# Mutations in a minibinder against host specificity protein A

The target is host specificity protein A from unclassified Studiervirinae, possibly a single domain of it.

Target sequence: MSYDVYYYKVSAGTEVVHKDDAERYAKAEGQDLERILDVISSMDRVEYYVCKKGTFEVVSMFALTVLEDMHHGKLAAFLADFTFEEYRNLGELAKTRMWYLKRFCETYGLTKYQRSRHLSESRQLVITKEV

Starting binder: DEEYRAALRRIAAAALDPEQRERFLRFLDAALATGDPEALRQFGNAGRLKRAYEEGRLDEVFREPDLERAERLAERILR

In silico complex, binder last:
């Protein structure tokens, strides 16, 4: 694998484990850091920090929770899903992230996950997929 | 065995690069704080690593300026 992944099973109410990396993302994307931290910390979750192999340089960060969706039942949902610009569209990174998403789903007995895609500043596409 | 060796290499690399050392300690502290055994497996021999950290023995590795000596020291501590 081209990456080392560090992950933390964290209870609702506990602060984001590596705030530095969340802050880097918020600044890069022009997002409200306090809101991001509050949303993530409000839920039981697993936080994943994807690093370059042999280092602790975070290149992608995401957080997953079990969500009860009115239409789809229980599924894996992203509370955060950040990949820094230099590492976007890298196949090995995408495979690594998907592997951990599948492991999360297996652990919690989930068959579906939900992703969102930014279409514009005010519009978001939410996609529910089978694992 | 490979997981143990990978942990030793990461510790040794952290011992010579102050930025990587600081990040290593932060990641290790986070893993210990969660109490999740899976979080510690990422550092190889999790039980030995946790004990070594709690006993302050990893500080000795981080103070060692020579990479080869730092690697040998880390290997001994995590054995």
């Amino acid at each position: 694998m081209s990456y080392d992944v560090y992950y933390y099973k964290v209870s609702a109410g506990t602060e984001v484990v590596h705030k530095d990396d969340a802050e880097r993302y918020a600044k890069a994307e022009g997002q409200d850091l306090e809101r991001i931290l509050d949303v993530i910390s409000s839920m039981d979750r697993v936080e994943y920090y994807v690093c370059k192999k042999g280092t602790f340089e975070v290149v992608s960060m995401f957080a997953l929770t079990v969500l009860e969706d009115m239409h789809h039942g229980k599924l894996a949902a992203f509370l955060a899903d950040f990949t820094f610009e230099e590492y976007r569209n890298l196949g090995e990174l995408a495979k690594t992230r998907m592997w951990y998403l599948k492991r999360f789903c297996e652990t919690y007995g989930l068959t579906k996950y939900q992703r969102s895609r930014h279409l514009s500043e005010s519009r978001q596409l939410v996609i529910t997929k089978e694992v | 065995d490979e997981e143990y060796r990978a942990a030793l290499r990461r510790i040794a690399a952290a011992a010579l690069d102050p930025e990587q050392r600081e990040r290593f300690l932060r990641f290790l502290d986070a893993a210990l704080a969660t109490g999740d055994p899976e979080a510690l497996r990422q550092f190889g021999n999790a039980g030995r690593l946790k004990r070594a950290y709690e006993e302050g023995r990893l500080d000795e590795v981080f103070r060692e300026p020579d990479l080869e000596r730092a690697e040998r020291l880390a290997e001994r501590i995590l054995r």

All structures and outcomes described here are computed predictions, and none has been checked by experiment.

## Binder helices 1 to 3 and their loops

Trial 1 applies Arg10Asp/Phe24Lys/Phe43Trp to the starting binder, and predicted binding is reduced. Originally, Arg10 in helix 1 grazes target Asp4, Tyr6 and Phe56. Phe24 in helix 2 rests on target Phe56, and Phe43, in a loop, lies against target Tyr6 and Phe56. The variant has no reliable placement. An acid near target Asp4, a charge against a ring and a bulkier aromatic could each contribute.

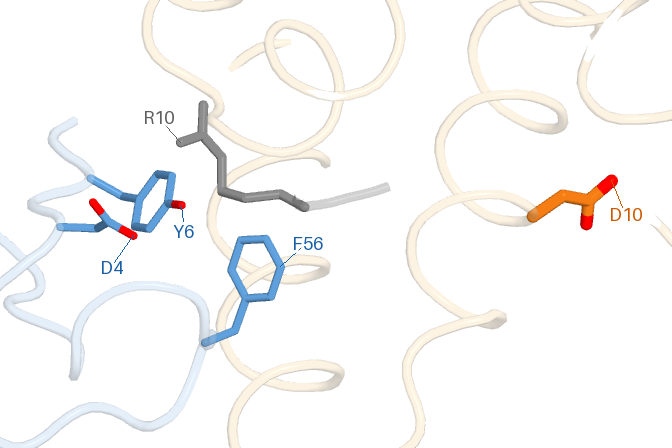
Arg10Asp, overlaid on the earlier pose, near target Asp4, Tyr6 and Phe56, with the old side chain gray, the new one orange and target residues blue. These views use one predicted model apiece and draw its polar contacts as dashes; the discussion ignores those that don't recur across predictions.

Trial 2, Glu38Arg/Gln42Phe, gives a poorer predicted binder. Both helix 3 residues originally pack against target Tyr7, with Glu38 hydrogen bonding to that residue and Gln42 to its backbone. Gln42 also contacts target Tyr6. The variant's position is uncertain, perhaps because reversing one charge and removing an amide disturbs these polar contacts.

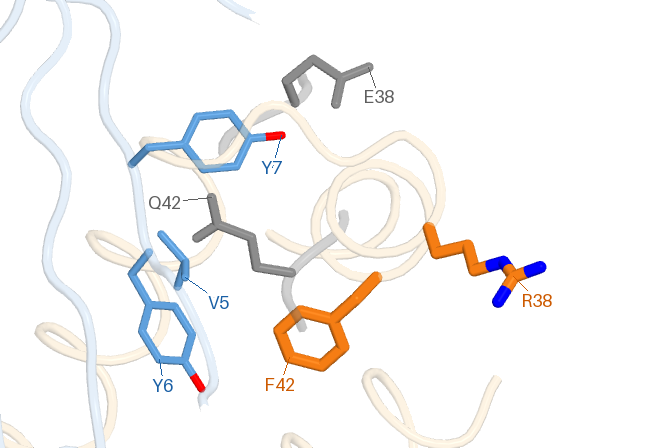
Gln42Phe and Glu38Arg, overlaid on the earlier pose, with target Val5, Tyr6 and Tyr7.

Trial 3 introduces Leu16Gln in helix 1, and the modelled interface improves. Neither side chain makes lasting contact with the target, so the contacts do not explain the gain. This variant becomes the current lead.

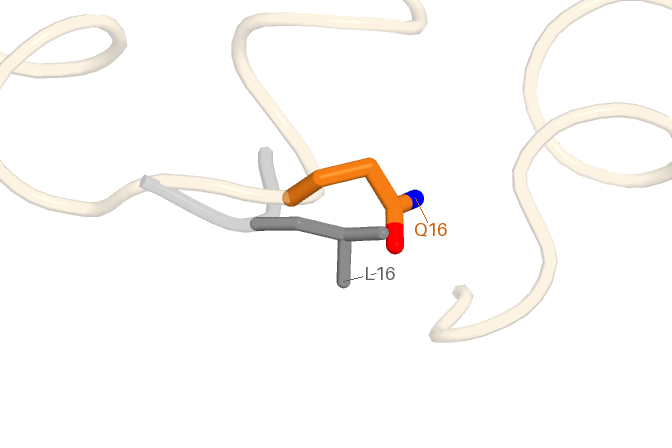
Leu16Gln, with no target residue near enough to draw.

In trial 4, Ala13Lys/Asp36Ser leaves predicted binding essentially unchanged. Lys13 in helix 1 brushes target Gly54 and Thr55, where alanine had no stable contact. Loop residue Asp36 packs on target Lys9 and hydrogen bonds to its backbone, whereas Ser36 bonds to the backbone of target Tyr7. Binder Gln42 meanwhile leaves Tyr7 and bonds to the backbone of target Val5. These exchanges appear to balance, and neither mutation is kept.

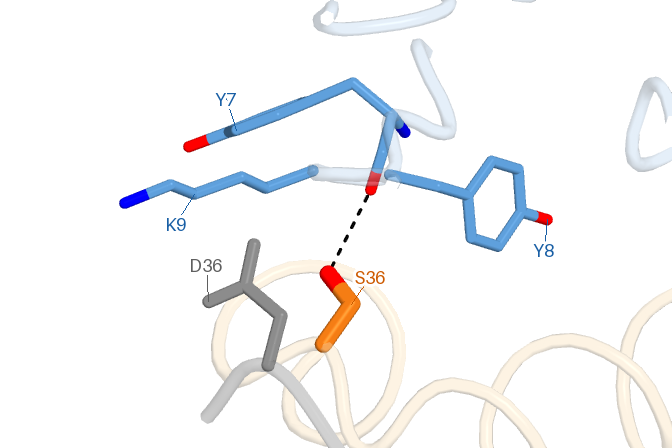
Asp36Ser beside target Tyr7, Tyr8 and Lys9.

## Binder helix 2 and the target's aromatic surface

Trial 5 tests Phe27Tyr, which is less likely to bind, by the model. In helix 2, Phe27 nestles against target Tyr6, His18, Cys51 and Phe56, and its backbone hydrogen bonds to target Tyr8. With tyrosine, no dependable pose emerges. Only a hydroxyl has been added, suggesting that this largely nonpolar site lacks room or a suitable partner for it.

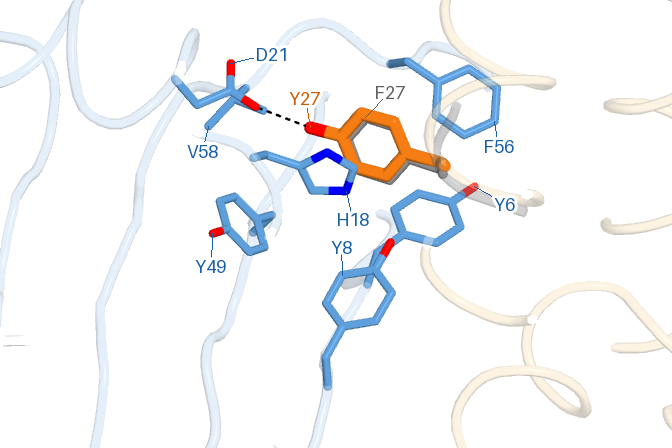
Phe27Tyr among target Tyr6, Tyr8, His18, Asp21, Tyr49, Phe56 and Val58.

Trial 6 combines Gln20Val/Phe27Ser/Ala39Ile, for a predicted loss. In the current lead, Gln20 in helix 2 hydrogen bonds to the backbone of target Phe56, and Ala39 in helix 3 lightly touches target Tyr7 and Tyr8. The variant is not placed with confidence. Serine probably leaves the space of Phe27 unfilled, but valine's lack of a polar group or isoleucine's bulk may also matter.

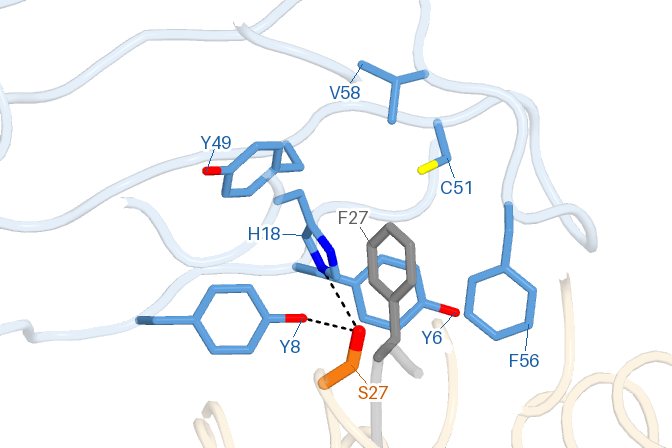
Phe27Ser with target Tyr6, Tyr8, His18, Tyr49, Cys51, Phe56 and Val58.

With Phe27Trp/Glu38Asp in trial 7, the modelled interface deteriorates. The binding geometry becomes uncertain. Tryptophan may be too large for the site that holds Phe27, while aspartate keeps the charge of Glu38 but may fall short of target Tyr7.

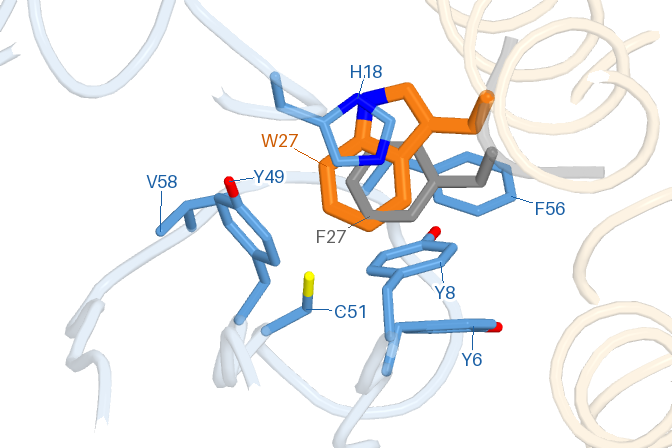
Phe27Trp with target Tyr6, Tyr8, His18, Tyr49, Cys51, Phe56 and Val58.

Trial 8, Ala13Lys/Ala33Arg/Asp36Ser, produces no clear change in predicted binding. Lys13 and Arg33, the latter in helix 2, make glancing contact with target Gly54 and Val17, respectively, where the alanines had no steady partners. Ser36 again trades target Lys9 for the backbone of Tyr7 and now also packs on Tyr8, while binder Gln42 shifts its hydrogen bond to target Val5. Binder Arg23 comes close to the similarly charged target Arg24, which may offset any benefit. The current lead is retained.

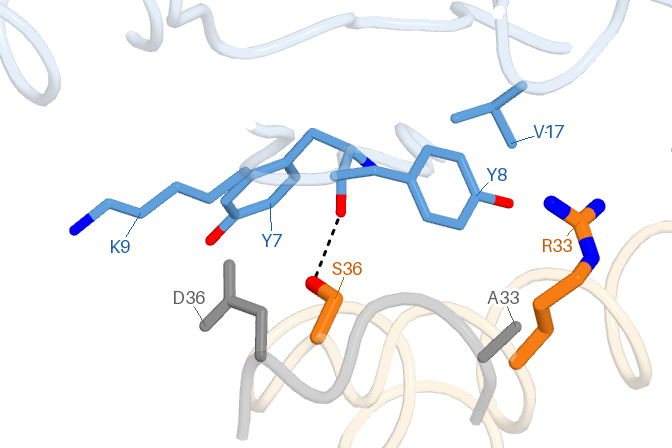
Asp36Ser and Ala33Arg with target Tyr7, Tyr8, Lys9 and Val17.

Trial 9 makes Arg23Glu/Phe27Leu/Gln42Phe, and predicted binding falls. In the current lead, Arg23 in helix 2 forms a salt bridge with target Asp21, lies against target Phe56 and hydrogen bonds to its backbone. The variant has no well-defined pose. Glutamate would be expected to repel Asp21, but the ring at 27 and the amide at 42 disappear too, so the cause is unresolved.

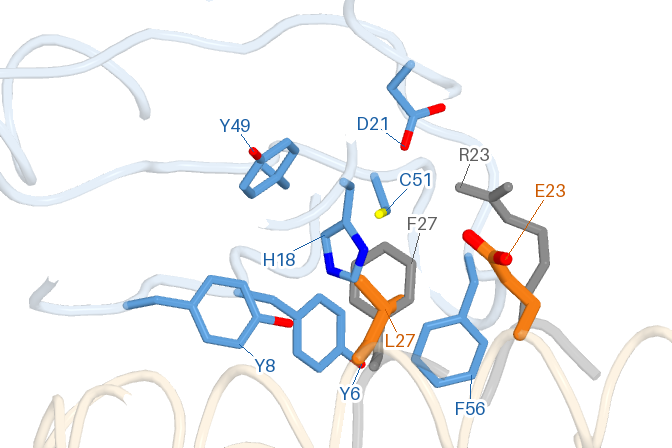
Phe27Leu and Arg23Glu, overlaid on the earlier pose, with target Tyr6, Tyr8, His18, Asp21, Tyr49, Cys51 and Phe56.

Phe27Leu/Asp36Gln, in trial 10, yields a poorer predicted binder. Again the model cannot settle on a placement. Leucine is hydrophobic but may not match a flat ring's fit against target Tyr6 and Phe56. Glutamine could also disturb the loop where Asp36 meets target Lys9.

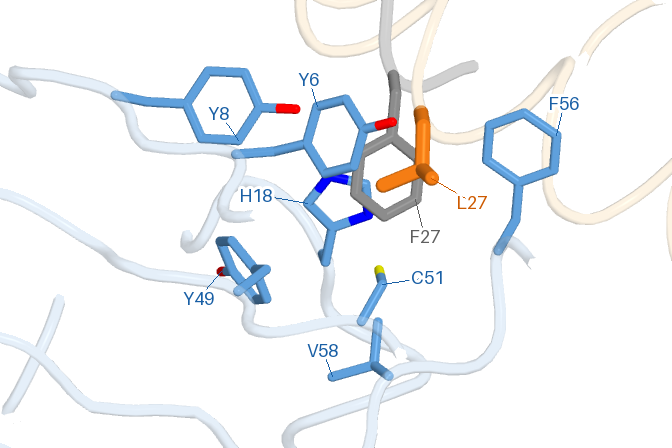
Phe27Leu with target Tyr6, Tyr8, His18, Tyr49, Cys51, Phe56 and Val58.

## Around target Tyr7 and Val17

Trial 11 introduces Asp36Ala/Glu38Tyr, and the variant is less likely to bind, by the model. The original acids hydrogen bond to the backbone of target Lys9 and to target Tyr7, respectively, and without them the pose is unreliable. Because variants with Ser36 hold their ground, the acid at 36 seems dispensable. The loss may instead reflect alanine's lack of a polar group or the ring at 38.

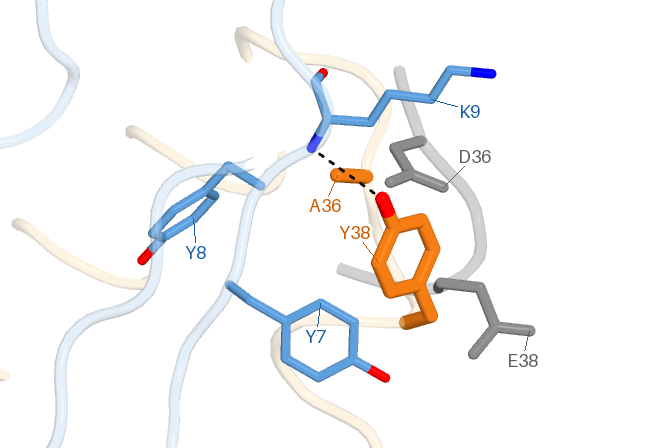
Glu38Tyr and Asp36Ala beside target Tyr7, Tyr8 and Lys9.

Trial 12 tests Ala33Arg alone, with predicted binding about the same. Neither alanine nor arginine engages the target persistently here, consistent with a tolerant position at the rim. The mutation is not adopted.

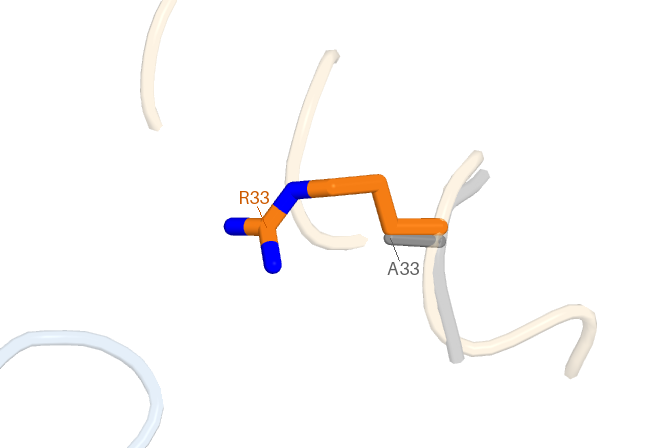
Ala33Arg, with no target residue close enough to show.

For Arg23Ile/Glu38Leu in trial 13, the result is a large predicted loss. No trustworthy pose remains. These hydrocarbon side chains can reproduce neither the salt bridge and hydrogen bond from Arg23 to target Asp21 and Phe56 nor the hydrogen bond from Glu38 to target Tyr7. Giving up polar contacts in both helices is a plausible cause.

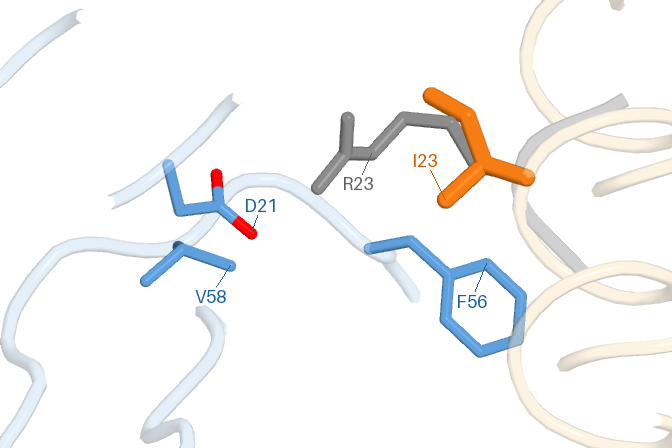
Arg23Ile near target Asp21, Phe56 and Val58.

Trial 14 applies Ala33Arg/Lys50Arg/Ala74Ile, and predicted binding is improved. Arg33 now hydrogen bonds to the backbone of target Val17, while positions 50 in helix 4 and 74 in helix 6 have no steady target contact before or after. Binder Arg10 gains packing on target Asp4, and binder Ala14 on target Phe56. Against this, binder Gln42 loses its hold on target Tyr7 and binder Arg23 approaches target Arg24. Since Ala33Arg alone was neutral, the other mutations may help indirectly, perhaps by adjusting helix packing. All three enter the current lead.

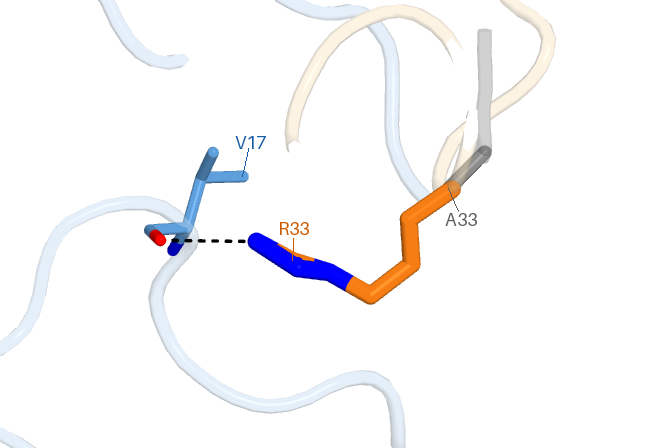
Ala33Arg beside target Val17.

In trial 15, Glu38Lys reduces predicted binding. Lysine still packs against target Tyr7 but loses the hydrogen bond that glutamate makes. This single change suggests a preference for a carboxylate of glutamate's length, in keeping with the losses in variants carrying arginine, aspartate, tyrosine or leucine here.

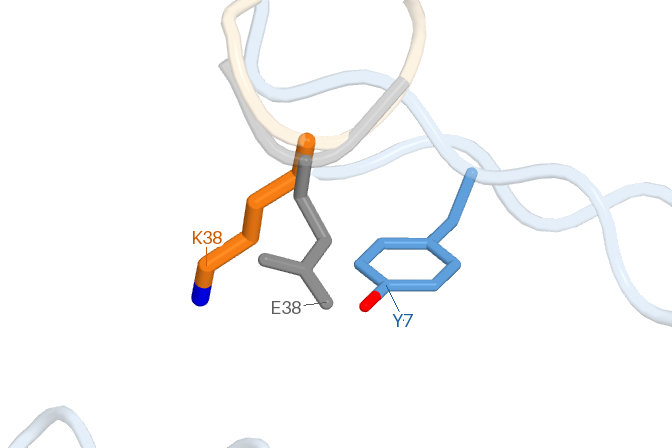
Glu38Lys beside target Tyr7.

## Around target Asp4 and Asp20

Trial 16, Asp36Ser/Gln42Arg, brings a large predicted gain. In the current lead, Asp36 only skims target Tyr7, Tyr8 and Lys9, whereas Ser36 hydrogen bonds to the Tyr7 backbone and packs on Tyr8. Arg42 preserves glutamine's packing on target Tyr6 and its bond to the backbone of target Val5, and adds packing and a salt bridge with target Asp4. Binder Arg10 loses its packing on target Tyr6. The new charge pair is a likely contributor, given that earlier Ser36 variants were neutral, but neither mutation is isolated. Both are carried forward.

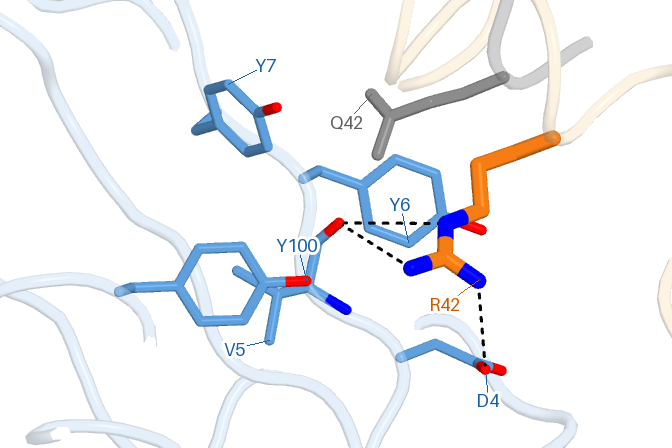
Gln42Arg with target Asp4, Val5, Tyr6, Tyr7 and Tyr100.

Trial 17 introduces Glu22Arg/Gly44Ala and gives a better predicted binder. Neither position 22 in helix 2 nor loop position 44 contacts the target steadily in either form. However, binder Arg26 gains a hydrogen bond to target His18, packing on Asp20 and a salt bridge with Asp21. Removing the nearby glutamate may free Arg26 to engage these residues, and alanine may stiffen the loop, though both explanations are inferences. The pair is kept.

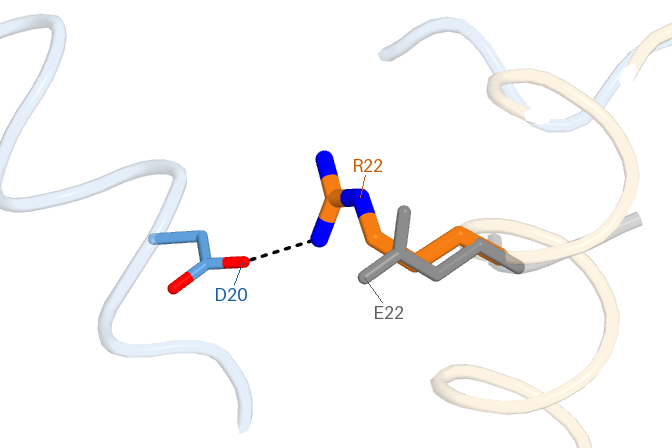
Glu22Arg near target Asp20.

## The complete interface

The best design overall is that of trial 17, which carries Leu16Gln/Glu22Arg/Ala33Arg/Asp36Ser/Gln42Arg/Gly44Ala/Lys50Arg/Ala74Ile. Its predicted binding is greatly improved over the start, and its interface is modelled with confidence.

Final binder: DEEYRAALRRIAAAAQDPEQRRRFLRFLDAALRTGSPEALRRFANAGRLRRAYEEGRLDEVFREPDLERAERLIERILR

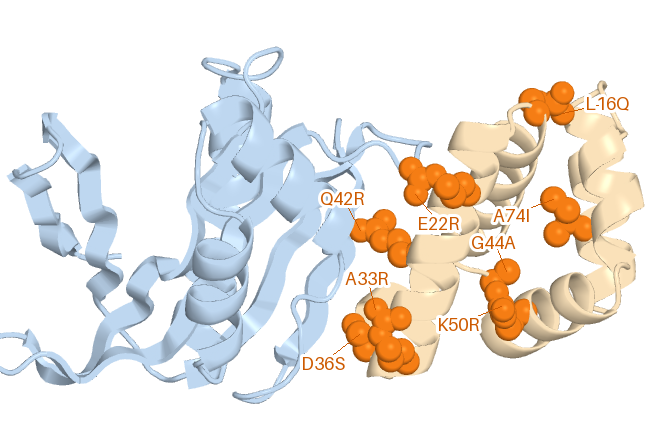
The final complex, with the target pale blue, the binder pale orange and side chains that differ from the start as orange spheres.

The predictions favor a nonpolar center built on binder Phe27, which meets target Tyr6, His18, Cys51, Phe56 and Val58. Binder Ala14, Phe24 and Phe43 also cover target Phe56, while binder Ala30, Thr34 and Ala39 lie against target Tyr8.

Around this center, the model favors arginines facing acids: binder Arg10 and Arg42 at target Asp4, and binder Arg26 at target Asp20 and Asp21. Binder Arg33, Ser36 and Arg42 hydrogen bond to the backbones of target Val17, Tyr7 and Val5, respectively. Binder Glu38 and Arg23 appear worth keeping, although in the final model Glu38 only packs on target Tyr7, and Arg23 rests on target Phe56 and Glu57, close to the positive Arg24.

The clearest changes to avoid are tyrosine at binder position 27 and lysine at 38, each a predicted loss on its own. Combined mutations also argue, less directly, against other replacements at those positions, acids at 10 or 23, isoleucine at 23 and phenylalanine at 42.